Q: What is the target, and where does the binder sit?

A: It is a DUF721 domain-containing protein from Orientia. The site is largely helical, running from the N-terminus across a hydrophobic surface to a neighbouring strand and loops.

Q: The target sequence is: MQLISKTTFQIIRNILSSKYGKEYADIVLYWDKIVGPKLQGQSYPYKVIYPKNSNNCTLYVNVYDSVTNLELNFQREIITEKIAIYLGYKSIKKVVINLKPTLNNKN

The starting minibinder, 73 residues long, is: MSEKLRRLYAILRRLRDEARSEEDVAAYLSEFLAAFKDWVNNGGPTLEELQGVLRFYKESFAKAIARVEALNQ

Predicted complex (target, then binder):
Amino acid sequence: MQLISKTTFQIIRNILSSKYGKEYADIVLYWDKIVGPKLQGQSYPYKVIYPKNSNNCTLYVNVYDSVTNLELNFQREIITEKIAIYLGYKSIKKVVINLKPTLNNKN
Amino acid sequence: MSEKLRRLYAILRRLRDEARSEEDVAAYLSEFLAAFKDWVNNGGPTLEELQGVLRFYKESFAKAIARVEALNQ
Repeated sequence: MQLISKTTFQIIRNILSSKYGKEYADIVLYWDKIVGPKLQGQSYPYKVIYPKNSNNCTLYVNVYDSVTNLELNFQREIITEKIAIYLGYKSIKKVVINLKPTLNNKN
Repeated sequence: MSEKLRRLYAILRRLRDEARSEEDVAAYLSEFLAAFKDWVNNGGPTLEELQGVLRFYKESFAKAIARVEALNQ
């Protein structure tokens, strides 16, 4: 069963990497471990931005409630460190947390 | 929800509820992976939908493993 789990994870990782790039794919796949299971369902990695004059990238994260916004803002440096562990190199230098309205649902 | 997204959840529910052997798990995962690749490439998932499917995949797979191991005791 462990071989099936490892193989399936690698295939999903490859699919996501082909569509979104390796950094975003790994951030999404490991998000529960990066922010903890309690917060992962309350926050969504939105995009990674590469500044033209820097090798340092910014991760943008959307949140939909004030408690999660506050908690993730306290964790910004921890988040960058955990992302570096899963990527194997330091790529994300800055995390921006955006509080979004929950009324963006469509009926 | 889109038909592709609905299909993904249907496959994962069967994995969660109906897998009785390693062969069953492998078959459902193979079906899921093909549908997932099609959905990511052609279905235009939102980022929230993507994370939801991945979360349900992890939960469904964990439950399938527990069920298969209980049946093999």

What kind of evidence is there for its mutants?

A: All structures and outcomes here are computed predictions, untested by experiment. Each mutant is compared with the baseline, the best design up to that point.

Q: Binder F36, in helix 2, touches target I12, I15 and L16, while binder L50, in helix 3, touches target L16 and Y20. Does F36→I + L50→I weaken the interaction?

A: Yes, it is predicted to weaken it greatly, and no reliable bound arrangement emerges. Losing the ring while adding two β-branched side chains may spoil the hydrophobic fit, but this mutant cannot separate the replacements.

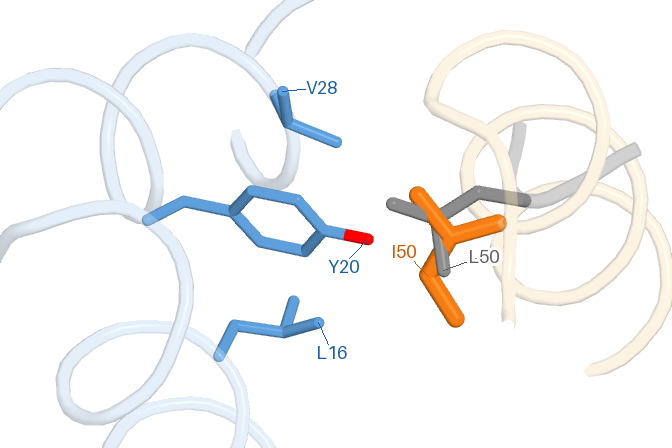
Binder L50→I, with the old side chain gray, the new one orange, and target L16, Y20 and V28 blue. Throughout, dashed lines are the polar contacts of just the one model drawn; the text goes by what most predictions agree on, which may be fewer bonds.

Q: Consider F61→Y, in helix 3, where the binder's ring rests on target I4 and S5. Does it raise, lower or preserve binding?

A: It preserves predicted binding, so the baseline stays. The tyrosine keeps target S5 and hydrogen-bonds to the backbone of target M1, perhaps offsetting the lost I4 contact.

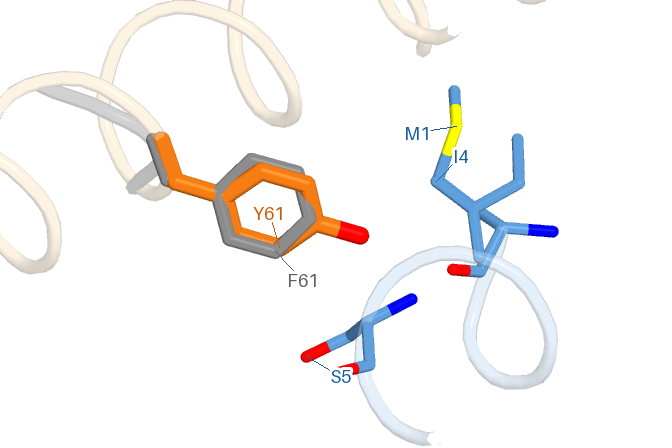
Binder F61→Y beside target M1, I4 and S5.

Q: Binder E22, in helix 2, lies against target M1. Is E22→S + F61→W, which also changes that same ring, worth pursuing?

A: Not for binding, which is predicted to be about unchanged. The serine only grazes target M1 and I4, and the tryptophan covers I4 and S5 as phenylalanine does. The larger ring seems to add little.

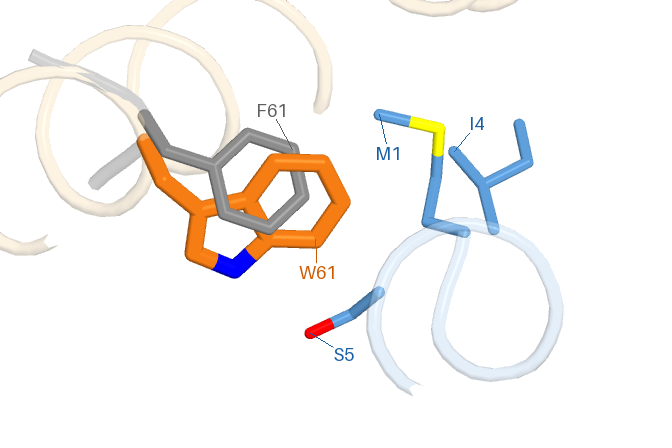
Binder F61→W with target M1, I4 and S5.

Q: Binder K37, in helix 2, touches target I15, and binder Q51, in helix 3, touches target Y44. Does binding get worse or better with K37→F + Q51→H?

A: Better, by prediction, and this becomes the baseline. F37 stays on target I15, while H51 reaches target V28, Y44 and P45. Elsewhere, binder E48 gains a salt bridge to target K100, and binder R55 meets target G41 and hydrogen-bonds to the S43 backbone. The histidine ring may seat helix 3 better against the strand, though neither replacement is tested alone.

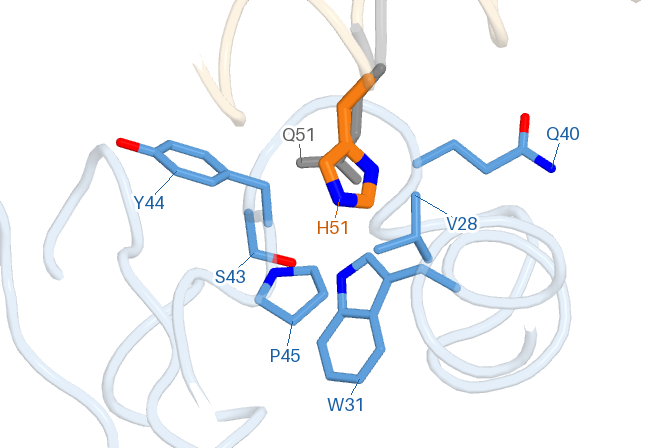
Binder Q51→H among target V28, W31, Y44 and P45.

Q: With binder E22 on target M1 and binder L50 on target L16 and Y20, is E22→D + L50→K an improvement or a regression?

A: A large predicted regression, with no dependable placement of the binder. The likeliest cause is burying lysine's charge among hydrophobic side chains, although the aspartate could contribute.

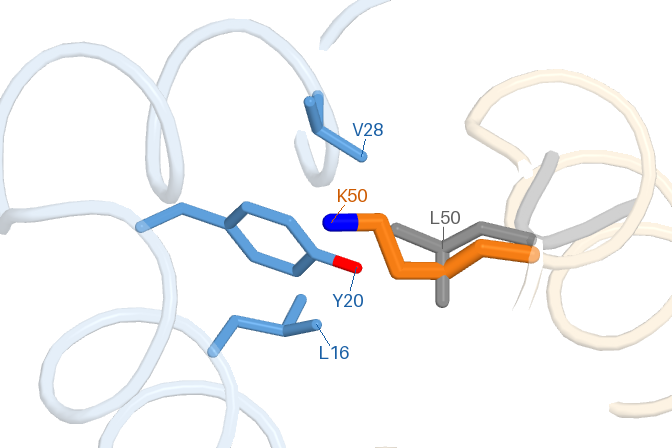
Binder L50→K, laid onto the baseline's pose, near target L16, Y20 and V28.

Q: Binder D24, in helix 2, has no lasting target contact, whereas L50 has target L16 and Y20. Is D24→E + L50→I likely to hurt?

A: No, the predicted interaction stays about the same. E24 also lacks a lasting contact, and I50 keeps both partners. Hydrogen bonds form to target K19 and Y44, while the one to S43 goes. Since isoleucine is tolerated here, F36→I looks the likelier culprit in the first mutant, albeit on a different baseline.

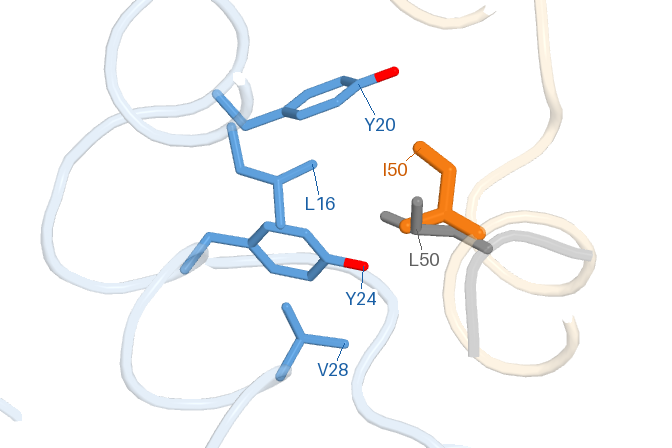
Binder L50→I with target L16, Y20, Y24 and V28.

Q: Binder A26, in helix 2, just brushes target I4, and binder F61 covers I4 and S5. Does A26→L + F61→A weaken the interaction?

A: No, the modelled interaction is essentially unaffected. L26 still hardly reaches target I4, and A61 has no stable contact. Binder L54 picks up target L29, while binder R55 leaves target G41 and S43. The ring at 61 appears dispensable.

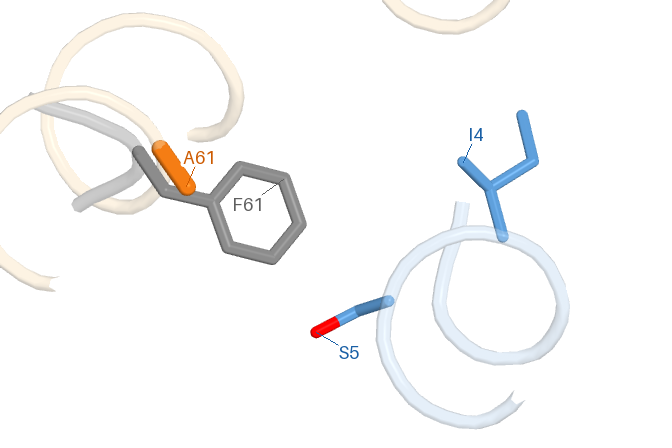
Binder F61→A opposite target I4 and S5.

Q: Consider F37→K + P45→L. Binder F37 sits on target I15, and the binder's own P45, in the loop before helix 3, skims target Y20. Does binding rise, fall or hold?

A: It is predicted to rise, and both replacements enter the baseline. The restored lysine touches target I15, L45 only skims Y20, and the backbone of binder V40 gains a hydrogen bond to target K19. Removing proline might let the loop settle differently, but the contacts do not reveal which replacement helps.

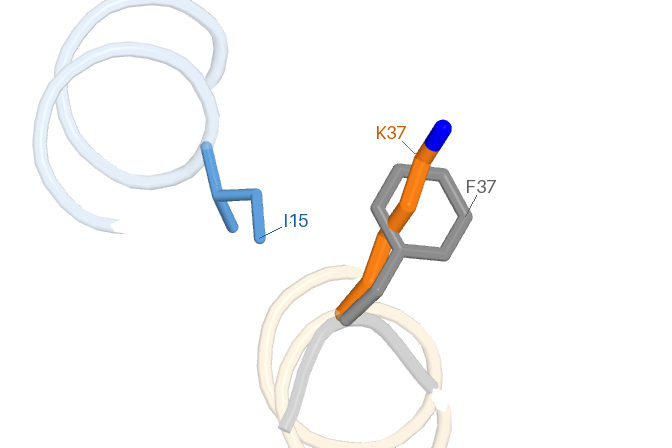
Binder F37→K next to target I15.

Q: Binder Y57, in helix 3, leans on target T8 and I12. Is Y57→L worth pursuing?

A: No, it is predicted to bind worse. Leucine touches target F9 instead, suggesting that the smaller side chain cannot span the two helical turns that the ring covers.

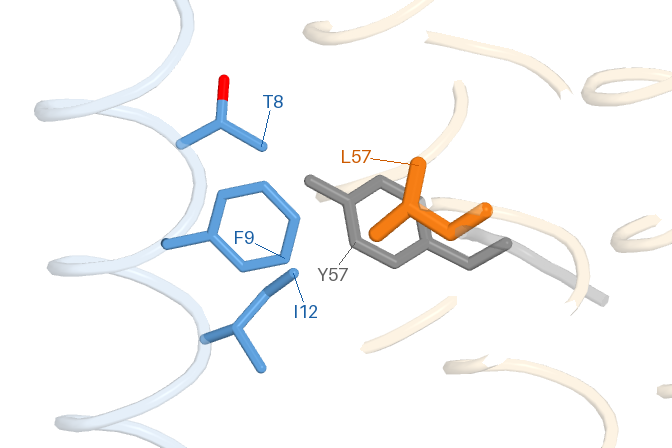
Binder Y57→L with target T8, F9 and I12.

Q: Binder L47, early in helix 3, contacts target Y20, Y24 and Y46. Does binding get worse or better with L47→G?

A: Better, according to the prediction, so G47 joins the baseline. Glycine only brushes target Y24, Y44, P45 and Y46, but binder L50 gains target Y24 and V28. Binder H51 gains target W31 while losing V28, and hydrogen bonds to target K19 and the P45 backbone go. Removing bulk probably lets the helix settle into a better fit, outweighing glycine's usual cost to helix stability.

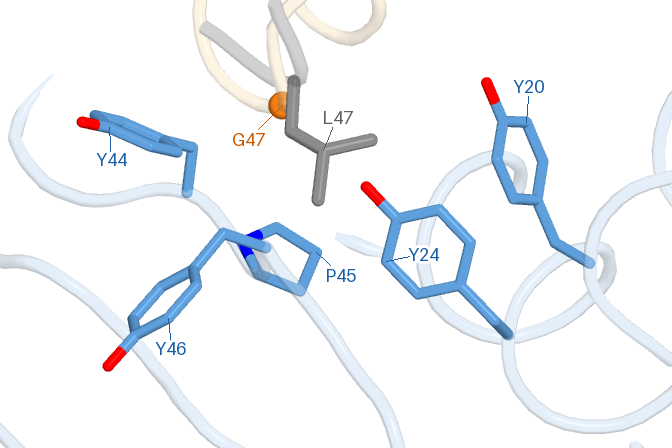
Binder L47→G amid target Y20, Y24, Y44, P45 and Y46.

Q: Binder L50 now nestles against target L16, Y24 and V28. Is L50→I alone an improvement or a regression?

A: Neither; its predicted binding is on par, and leucine stays. Isoleucine touches target Y20 and V28, with small contact shifts at binder V40 and R55. This patch apparently accepts either aliphatic shape.

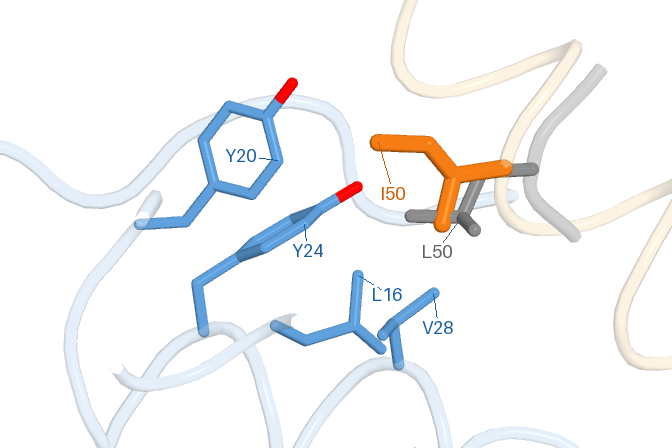
Binder L50→I beside target L16, Y20, Y24 and V28.

Q: Binder L33, in helix 2, fits against target T8, I11 and I12. Is L33→F likely to hurt?

A: Yes, it is expected to hurt binding. Phenylalanine touches the same residues, so the contacts alone do not explain the loss. A rigid, larger ring may simply fit less well.

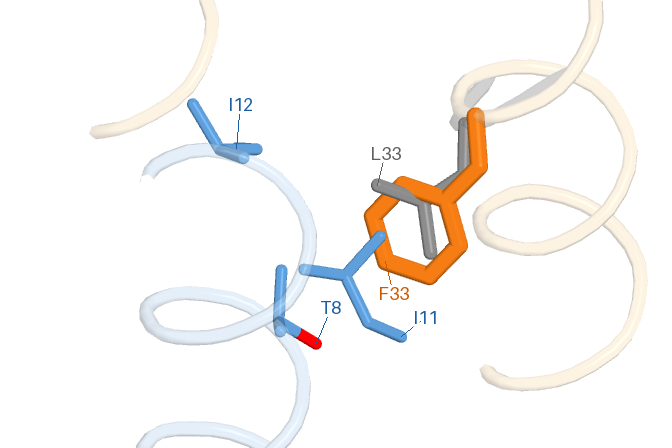
Binder L33→F against target T8, I11 and I12.

Q: Binder H51 touches target W31 and Y44 and hydrogen-bonds to D32. Binder K58, also in helix 3, hydrogen-bonds to the backbone of target L29. Does H51→W + K58→L weaken the interaction?

A: Yes, it weakens the modelled interaction. W51 lies against target G41, Y44 and Y64, and L58 makes no persistent contact. Losing both hydrogen bonds is a plausible reason, though the blame cannot be divided.

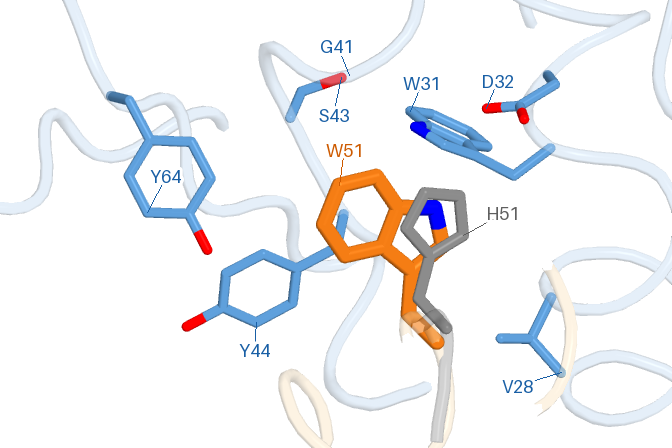
Binder H51→W with target W31, D32, G41, Y44 and Y64.

Q: Consider R55→M, in helix 3, where the binder's arginine forms a salt bridge with target D32. Does it raise, lower or preserve binding?

A: It preserves computed binding, and arginine stays. Methionine rests on target Q40 and G41 instead. Either that packing compensates, or the salt bridge contributes little.

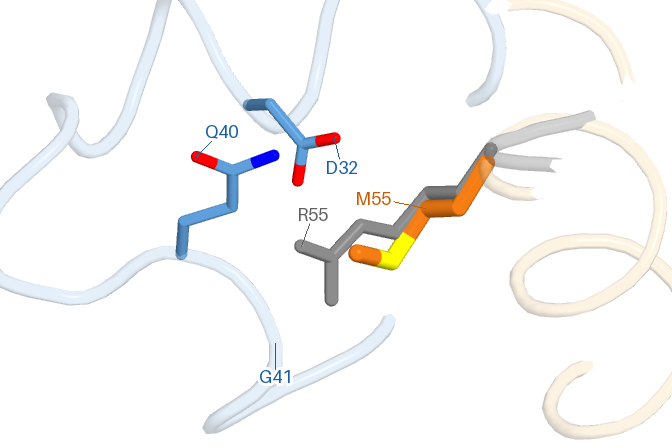
Binder R55→M near target D32, Q40 and G41.

Q: Binder L50 meets target L16, Y24 and V28, and binder Y57 meets target T8 and I12. Is L50→Y + Y57→M worth pursuing?

A: No, it is predicted to bind far worse, without a convincing bound structure. Tyrosine may overcrowd the patch around 50, while methionine removes a ring that already seems useful at 57. Either or both could be responsible.

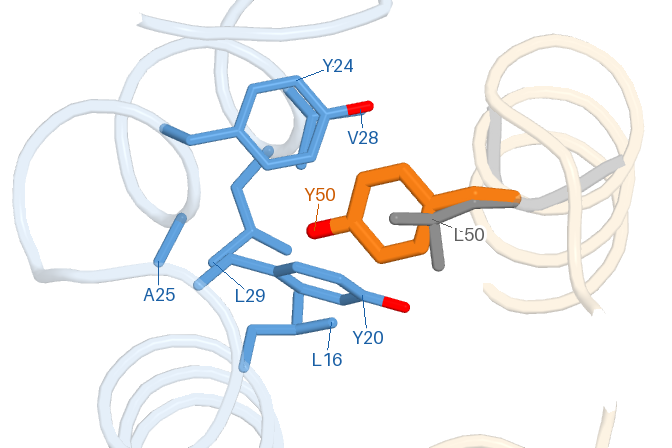
Binder L50→Y, laid onto the baseline's pose, among target L16, Y20, Y24, V28 and L29.

Q: Binder E22 touches target M1, and binder F61 touches target I4 and S5. Does binding get worse or better with E22→D + F61→K?

A: Most likely neither, by prediction. D22 keeps target M1, and K61 touches and hydrogen-bonds to S5. Binder A26 and F32 gain target I4 and I12, respectively. This end seems permissive, which also points to L50→K as the trouble in its earlier pairing with E22→D.

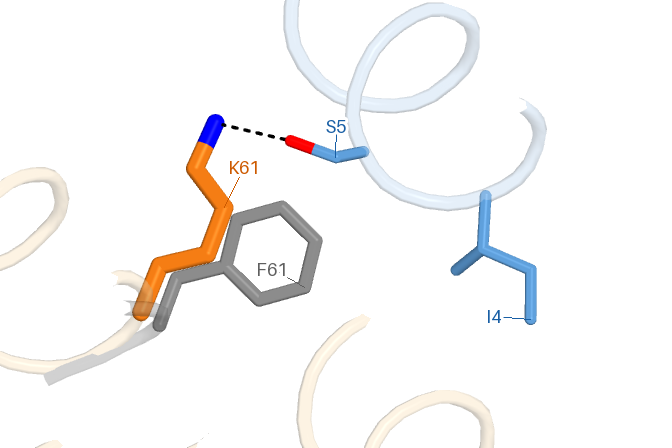
Binder F61→K beside target I4 and S5.

Q: Which design is best overall?

A: The one carrying P45→L + L47→G + Q51→H, with position 37 back at lysine. It is predicted to bind far better than the start, with a confidently modelled interface.

Its sequence is: MSEKLRRLYAILRRLRDEARSEEDVAAYLSEFLAAFKDWVNNGGLTGEELHGVLRFYKESFAKAIARVEALNQ

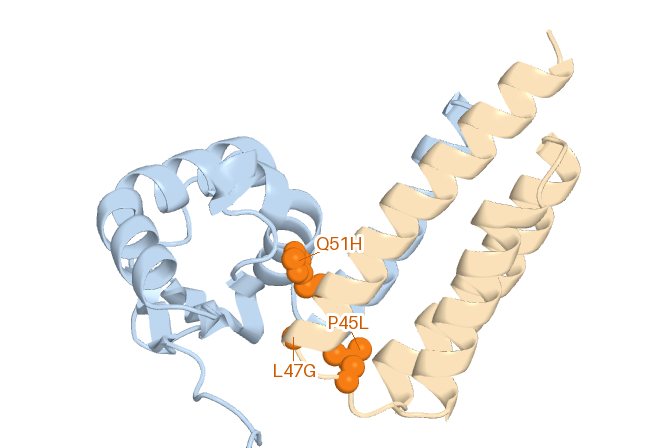
The whole final complex, with the target pale blue, the binder pale orange and side chains that differ from the start as orange spheres.

Q: What does this target want from a binder?

A: The predictions favor a closely fitted hydrophobic core. Against target T8, I11, I12, I15 and L16, that means binder leucine at 33, tyrosine at 57 and probably phenylalanine at 36. Binder position 50 suits leucine or isoleucine, and glycine beats leucine at 47, facing the target's tyrosines.

Around that core, they favor binder H51 near target W31, D32 and Y44, binder K58 at the target L29 backbone, and binder K37 with L45, although all that evidence comes from paired replacements. Binder positions 22, 24, 26, 55 and 61 tolerate the changes tried without gaining from them.

The predictions argue against phenylalanine at 33 and leucine at 57. Less directly, they also discourage shrinking 36, putting a charge or a bulky ring at 50, and giving up the polar contacts at 51 and 58 together.